Target, a peptidyl-prolyl cis-trans isomerase: MADEQLPTGWEKRLSRSTGQHYYLNVYTKESQWDVPDKPAEPVSSSGPEQVQCSHLLVKHKDSRRPSSWREENITRTKDEALELVKSYREQIVQGKASFADLASKYSDCSSAKRGGDLGSFKRGAMQKPFEEASFALKVGELSEPVFTDSGVHIILRTV

Starting nanobody, the binder: QVQLQESGGGLVQAGGSLRLSCAASGGTVSDYVMGWFRQAPGKEREFVAASSWDGGSTYYADSVRGRFTISRDNAKNTVYLEMNSLKPEDTAVYYCAAGLDDYYNGQPLSFYDFWGQGTQVTVSS

Computed backbone of the complex, before any changes:
């Protein structure tokens, strides 16, 4: 008798919170509600397991800690921070300045001393909006402005 | 700039407990994300635990979750690591670290700006 057959690497599970079945990729531990129609990929559908990024952070008065090595009490508004980040991003995109140079001068993060280099990290290490943006980038790609409780970022994926 | 000094390390039998202290001077622990890291001989320094600057969130490496507890005493300007159910694989030099930035969950070494000298923990079988 033909049963529900799952492609290789999927496992049917029951959600305790919803009472609905879902499908688990046994390699990556990611799950989905839809019945899979292809074998489970052993690599996460959300991208790499680990990335290496640099960032430039501009804080504002509503940042959860409105202080940095550059400025003891940051008073700029969120909109002003966004405009600064957009200006820095445009300079990088146009080749008028390097990411590392702008991050070293203007980032409100202590990683400014390393040209914005944050090193490598896995999911779970960063605030969620930062994580989502970082793992969505291709190597060498520069993000759009990203908002977190810390401020406004641009992110460069380097590995 | 803050200076950090760990204490409380030593030799303990497997299954035992220790409490490490990290006393801060030249700065206030409530201004920092505070972390504990460890380095076993021949291995890279690895994350153990972290506490957000306001103490509202704590994070643990999977290998220590449920056995170790990070805590703060702001009145003493001190951070603690309570280590229970110690295993030989917990043997390492333990480092306290302080970071100025708060956009991370405390895991990456690169987010920490100030480091203590370390205290040796040895867990015998």
């Amino acid at each position: 008798m033909a049963d529900e057959q799952l492609p290789t690497g999927w496992e049917k599970r029951l959600s305790r919170s919803t009472g609905q079945h879902y499908y688990l990729n046994v390699y990556t531990k990611e799950s989905q509600w839809d019945v899979p129609d292809k074998p489970a990929e052993p690599v996460s559908s959300s991208g790499p397991e680990q990335v290496q990024c640099s960032h430039l952070l501009v804080k504002h008065k509503d940042s959860r800690r409105p202080s940095s090595w550059r400025e003891e009490n940051i008073t700029r508004t969120k909109d002003e921070a966004l405009e600064l980040v957009k200006s820095y991003r445009e300079q990088i995109v146009q080749g008028k300045a390097s990411f590392a140079d702008l991050a070293s001068k203007y980032s409100d993060c202590s990683s400014a001393k390393r040209g914005g280099d944050l090193g490598s990290f896995k999911r779970g290490a960063m605030q969620k909006p930062f994580e989502e943006a970082s793992f969505a980038l291709k190597v060498g790609e520069l993000s759009e402005p990203v908002f977190t409780d810390s401020g406004v970022h641009i992110i460069l994926r380097t590995v | 700039q803050v200076q950090l000094q760990e204490s409380g390390g030593g030799l303990v039998q497997a299954g035992g407990s220790l409490r490490l202290s990290c006393a801060a001077s030249g700065g206030t622990v409530s201004d920092y994300v505070m972390g504990w890291f460890r380095q076993a001989p021949g291995k890279e320094r690895e994350f153990v635990a972290a506490s957000s600057w306001d103490g509202g969130s704590t994070y643990y490496a999977d290998s220590v979750r449920g056995r170790f507890t990070i805590s703060r005493d702001n009145a003493k300007n001190t951070v603690y690591l309570e280590m229970n159910s110690l295993k030989p694989e917990d043997t390492a030099v333990y480092y306290c670290a302080a970071g100025l930035d708060d956009y991370y969950n405390g895991q990456p070494l690169s987010f920490y700006d100030f480091w203590g000298q370390g205290t040796q923990v040895t867990v015998s079988s």

The site centres on a pocket formed by the target's His55, Leu118, Met126 and His153, with basic residues (Arg64, Arg65, Arg114) and the Gly124 to Gln127 loop around it. The binder starts out engaging it almost entirely through CDR3. Both chains are numbered sequentially, with no antibody numbering scheme. Every structure and every gain, loss or tie described here is a computed estimate, not a measurement.

Round 1 makes two CDR3 replacements, Y103T and S110T. The binder's Tyr103 fills the pocket and hydrogen bonds to the target's His55, while its Ser110 bonds to the target's Arg114 and Leu118. Predicted affinity is about the same, and neither is kept. Thr110 preserves the serine's bonds. Thr103 rests on the target's Phe130 and His153 and keeps the backbone bond to Gln127, so the pocket seems not to require an aromatic ring.

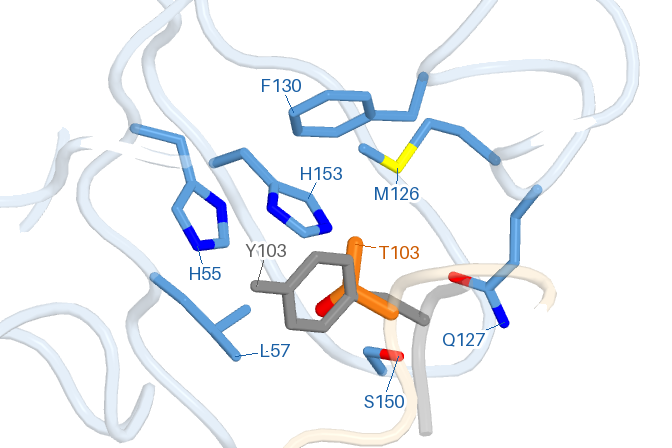
Y103T, with the old side chain gray, the new one orange, and target residues including His55, Met126 and Phe130 blue. Only one of the repeated predictions is pictured each time, with dashes for its possible hydrogen bonds; only those that persist from model to model count as bonds in the text.

Round 2 combines D31S, D102L and F111Y. In CDR1, Asp31 bonds through its backbone to the target's Arg65. In CDR3, Asp102 forms a salt bridge with the target's Arg64, and Phe111 lies against the target's Leu118 and Met126. The variant scores below the start and is dropped. It has no reliable pose. Removing acids beside arginines is a plausible cause, though the replacements cannot be separated.

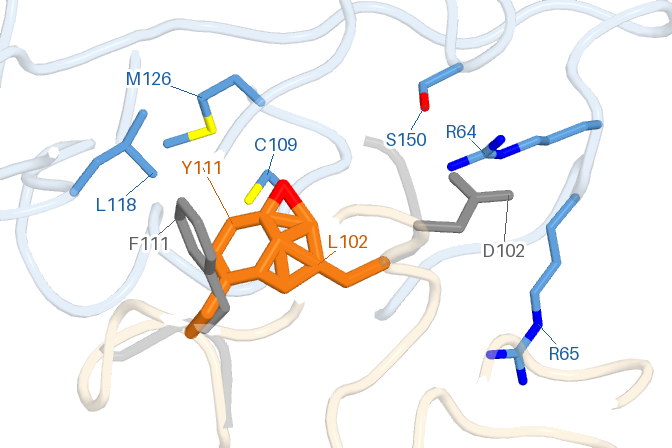
D102L and F111Y laid onto the earlier pose, near the target's Arg64, Arg65, Leu118 and Met126.

Round 3 tries D101M and S110E. The binder's Asp101 touches the target's Cys109 and hydrogen bonds to the target's Ser110, while the binder's own Ser110 bonds to the target's Arg114 and Leu118. Predicted binding is weaker, so the starting design stays. The model cannot place this variant with confidence. Longer side chains may be unable to reproduce these short polar links.

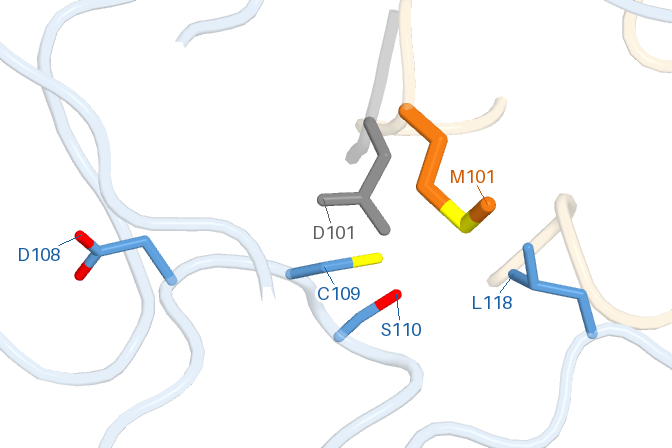
D101M beside the target's Asp108, Cys109 and Ser110.

Round 4 pairs W53D in CDR2 with G99Y in CDR3. Trp53 only grazes the target's Arg64, and Gly99 has no steady contact. By the model, binding is about as likely as before, and the pair is set aside. Asp53 forms salt bridges with the target's Arg64 and Arg65, and Tyr99 brushes the target's Ser110. The binder's Tyr59 gains a hold on the target's Gly124 and Ala125 as its Asn105 loses bonds there, so gains and losses may cancel.

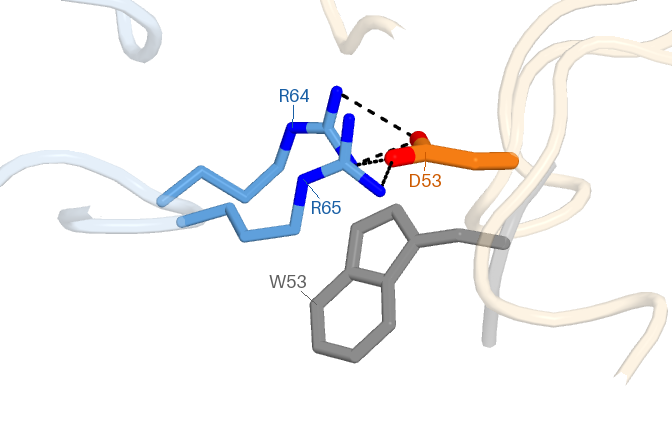
W53D with the target's Arg64 and Arg65.

Round 5 brings G99L and Y103V. The binder's Gly99 is clear of the target, and its Tyr103 occupies the pocket. This variant scores above the start and becomes the best design so far. Val103 packs against the target's His55, Leu118, Met126, Phe130 and His153, while Leu99 makes no steady contact. The pose shifts, and the binder's Asp101 takes over the salt bridge to the target's Arg64 from Asp102. A compact nonpolar side chain probably suits this largely hydrophobic pocket, though Leu99 could contribute by shaping the loop.

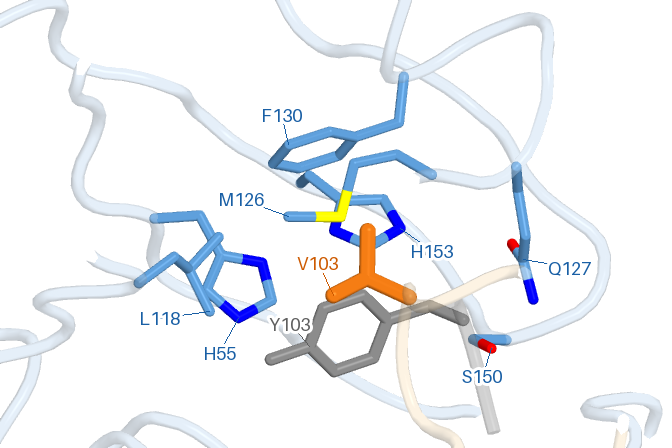
Y103V among the target's His55, Leu118, Met126, Phe130 and His153.

Round 6 tests D101Y, D102R and G106L. The binder's Asp101 pairs with the target's Arg64, its Asp102 now pairs with the target's Lys59 and Arg65, and its Gly106 skims the target's Ala125. Predicted affinity is far lower, and all three are discarded. No trustworthy pose emerges. Losing both acids and putting an arginine against a positive patch is the likeliest explanation.

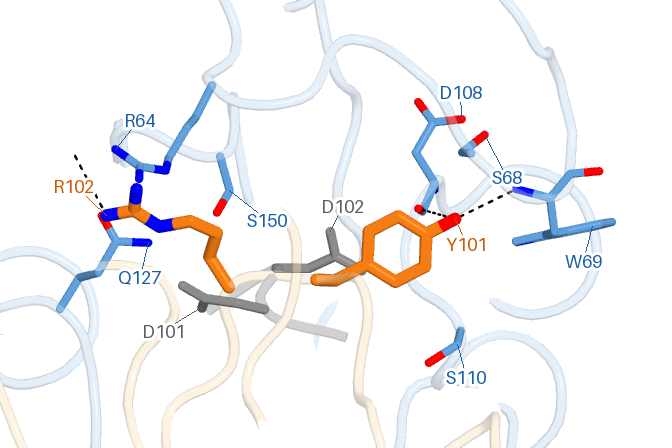
D101Y and D102R, with target residues including Arg64, Asp108 and Ser150.

Round 7 is a single CDR3 replacement, Q107W. Gln107 lies on the target's Gly124 and Ala125. The model sees little difference in binding, so glutamine stays. Trp107 keeps the target's Ala125 and reaches Phe121 in place of Gly124, apparently trading one surface contact for another.

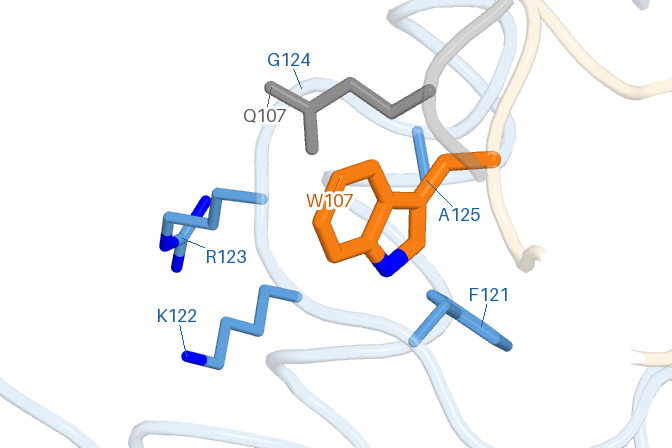
Q107W along the target's Phe121 to Ala125 stretch.

Round 8 introduces D101P, N105G and L109E. The binder's Asp101 holds the target's Arg64, its Asn105 bonds backbone to backbone with the target's Ala125 and touches Met126, and its Leu109 rests on the target's Phe121. The set is expected to hurt badly and is not kept. The pose becomes uncertain. Proline removes a charge and constrains the backbone, glycine loosens it, and glutamate replaces a hydrophobic contact; any of these could be responsible.

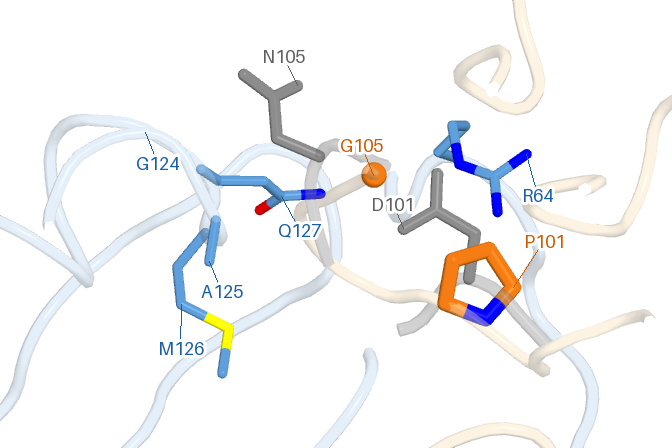
D101P and N105G laid onto the earlier pose, near the target's Arg64, Ala125 and Met126.

Round 9 makes V29I in CDR1, where Val29 has no steady contact with the target. Predicted binding is stronger, and Ile29 is carried forward. It makes no steady contact either, so the interface does not explain the gain. Better packing within the binder is one possibility.

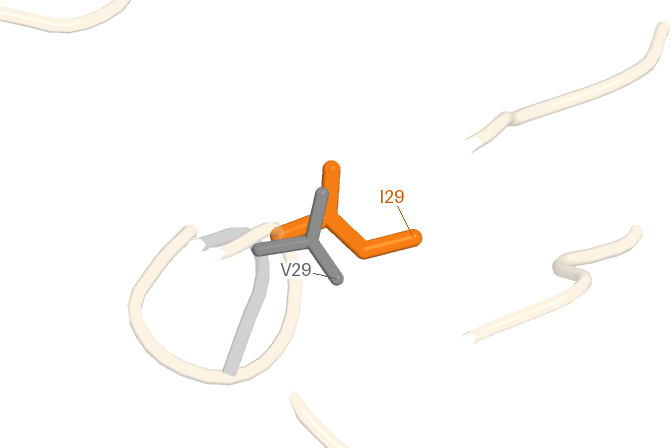
V29I, with no target residue close enough to draw.

Round 10 combines Y104H and L109M in CDR3. Tyr104 packs against the target's Leu118 and Met126, and Leu109 now just reaches the target's Ser120. The pair scores below the best design so far and is dropped. His104 touches only the target's Met126, and Met109 has no steady contact. Contact may have been lost with nothing to compensate, but neither replacement can be singled out.

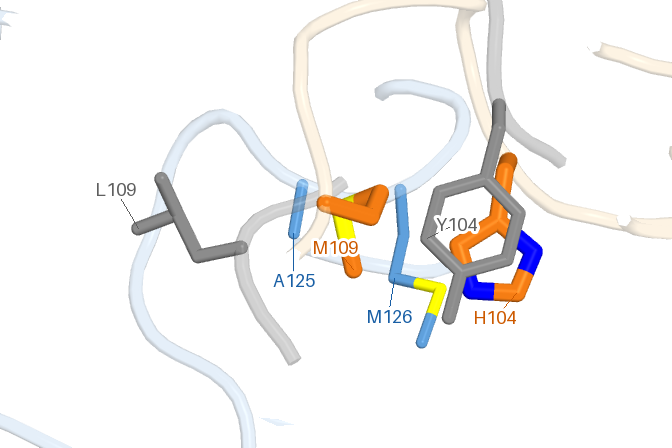
Y104H and L109M, with the old binder laid onto the new pose, near the target's Ala125 and Met126.

Round 11 tries S57N in CDR2 and P108H in CDR3. At this point neither Ser57 nor Pro108 steadily touches the target. The variant is more likely to bind, by the model, and both replacements are kept. His108 lies on the target's Gly119 and Ser120 and hydrogen bonds to the Ser120 backbone, while Asn57 grazes the target's Met126 and Gln127. The pose shifts, bringing the binder's Trp53 onto the target's Gln127 and breaking the salt bridge from the binder's Asp101. Histidine's grip on the target strand plausibly helps, although it is not tested alone.

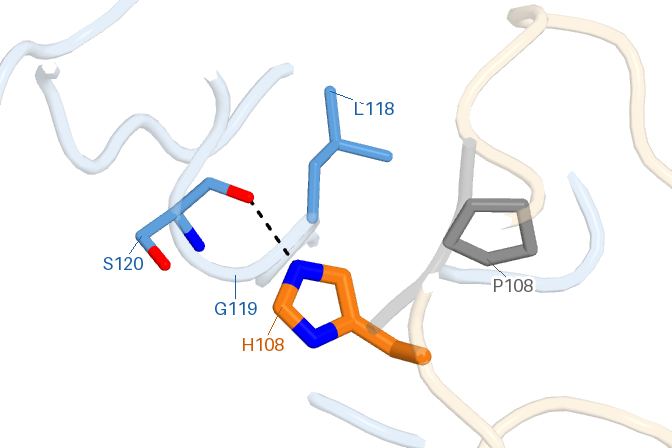
P108H, with the old binder laid onto the new pose, beside the target's Leu118, Gly119 and Ser120.

Round 12 makes Y59T, Y104G and F111H. In CDR2, Tyr59 covers the target's Gly124 and Ala125. In CDR3, Tyr104 touches the target's Ala125 and Met126, and Phe111 touches the target's Arg114, Leu118 and Gly119. Predicted affinity is much higher, making this the best design so far. Thr59 retains the Ala125 contact, Gly104 hardly touches the target, and His111 adds a hydrogen bond to the target's Arg114. The binder's Asn57 now bonds to the backbone of the target's Gly124 and Met126. Removing the bulky rings may let CDR2 settle against that loop.

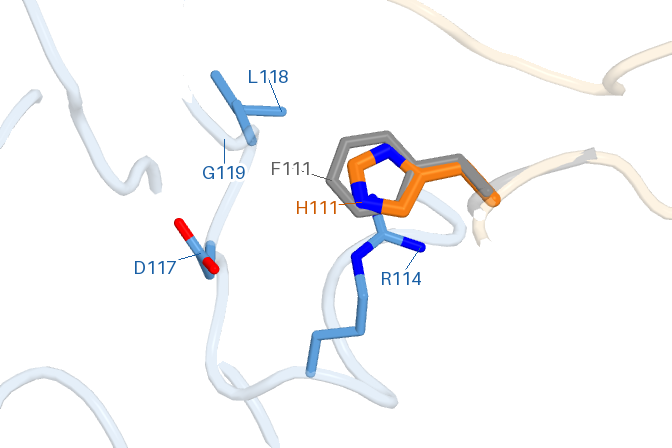
F111H with the target's Arg114, Leu118 and Gly119.

Round 13 tests G104F alone. The binder's Gly104 sits lightly by the target's Ala125 and Met126. The variant scores far below the best design so far, and glycine is retained. Phe104 packs on the target's Ala125, but the binder's Asn57 loses that contact and its bond to the target's Gly124, and Trp53 leaves the target's Gln127. In this pose, a ring at 104 seems to take the space CDR2 needs.

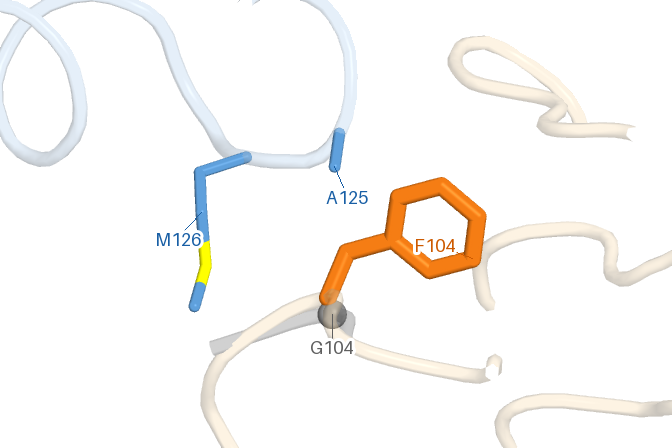
G104F next to the target's Ala125 and Met126.

Round 14 makes N57D. The binder's Asn57 lies along the target's Gly124 to Met126, hydrogen bonding to the backbone. Predicted binding is much weaker, so asparagine stays. Asp57 has no steady contact, and the binder's Trp53, Asp101 and Gln107 also lose interactions. Aspartate is similar in size, but it probably fails because it cannot donate a side-chain hydrogen bond to a backbone carbonyl and its charge is costly to bury.

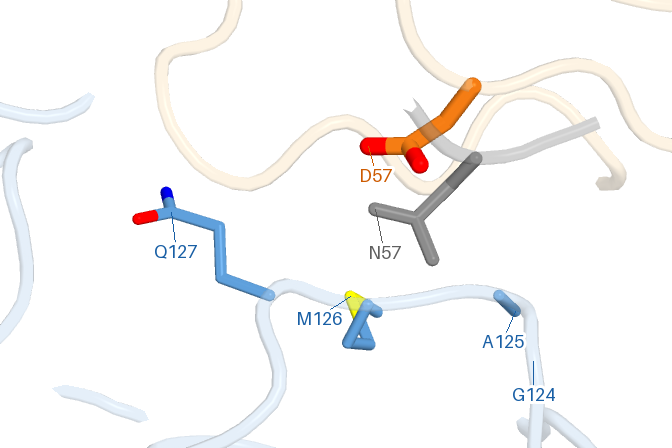
N57D beside the target's Gly124 to Gln127 loop.

Round 15 pairs D31G with L100I. The binder's Asp31 and Leu100 both pack against the target's Arg65, and the Leu100 backbone bonds to the target's Ser110. Together these are expected to hurt a great deal, and neither is kept. Gly31 and Ile100 make only glancing contact, and the binder's own Arg65 comes near the target's like-charged Lys122. A looser hold on the target's Arg65 may unsettle the wider interface.

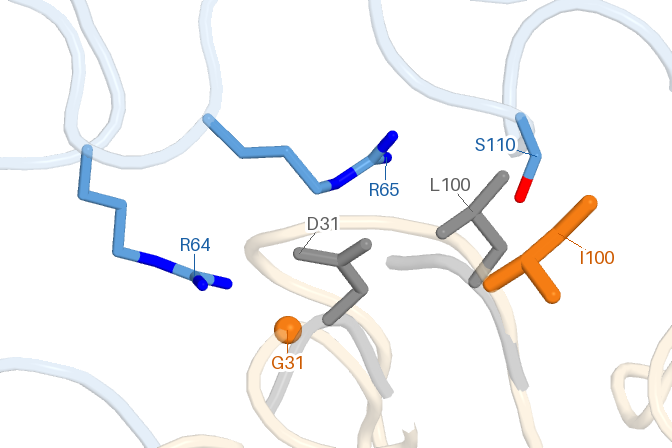
D31G and L100I, with the old binder laid onto the new pose, near the target's Arg64, Arg65 and Ser110.

The best design overall comes from round 12 and carries V29I, S57N, Y59T, G99L, Y103V, Y104G, P108H and F111H. It scores far above the start, with a confidently modelled interface.

Final sequence: QVQLQESGGGLVQAGGSLRLSCAASGGTISDYVMGWFRQAPGKEREFVAASSWDGGNTTYADSVRGRFTISRDNAKNTVYLEMNSLKPEDTAVYYCAALLDDVGNGQHLSHYDFWGQGTQVTVSS

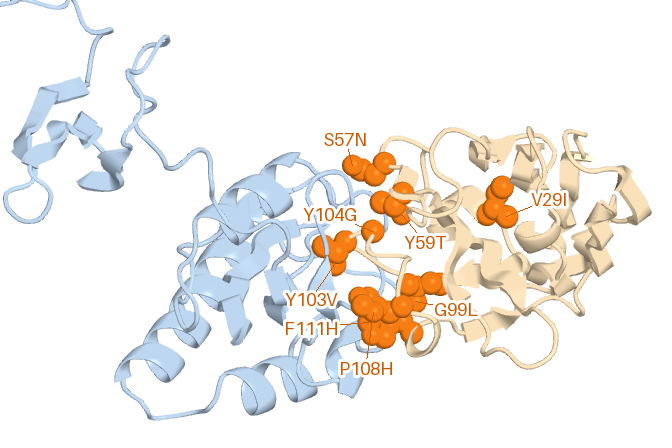
The final complex, with the target pale blue, the binder pale orange, and side chains that differ from the start as orange spheres.

For this target, the predictions favor a compact nonpolar residue at binder position 103 in the pocket, next to an aspartate at 102 that pairs with the target's Lys59, Arg64 and Arg65. The binder's Asp31, Trp53 and Leu100 pack against those arginines, and its Asp113 pairs with the target's Lys113. The clearest single-position preferences are a neutral amide at 57, bonding to the backbone of the target's Gly124 and Met126, and glycine at 104, which appears to leave it room. With less certain individual credit, the predictions also favor histidines at 108 and 111, bonding to the target's Ser120 and Arg114, and a small residue at 59. Away from the interface, isoleucine is preferred to valine at 29.

They argue against an acid at binder position 57, a ring at 104 once Asn57 is seated, and trimming or reshaping the residues that cover the target's Arg65. Every variant that replaces the binder's Asp101 or Asp102 is also predicted to bind more weakly, though always with other replacements alongside.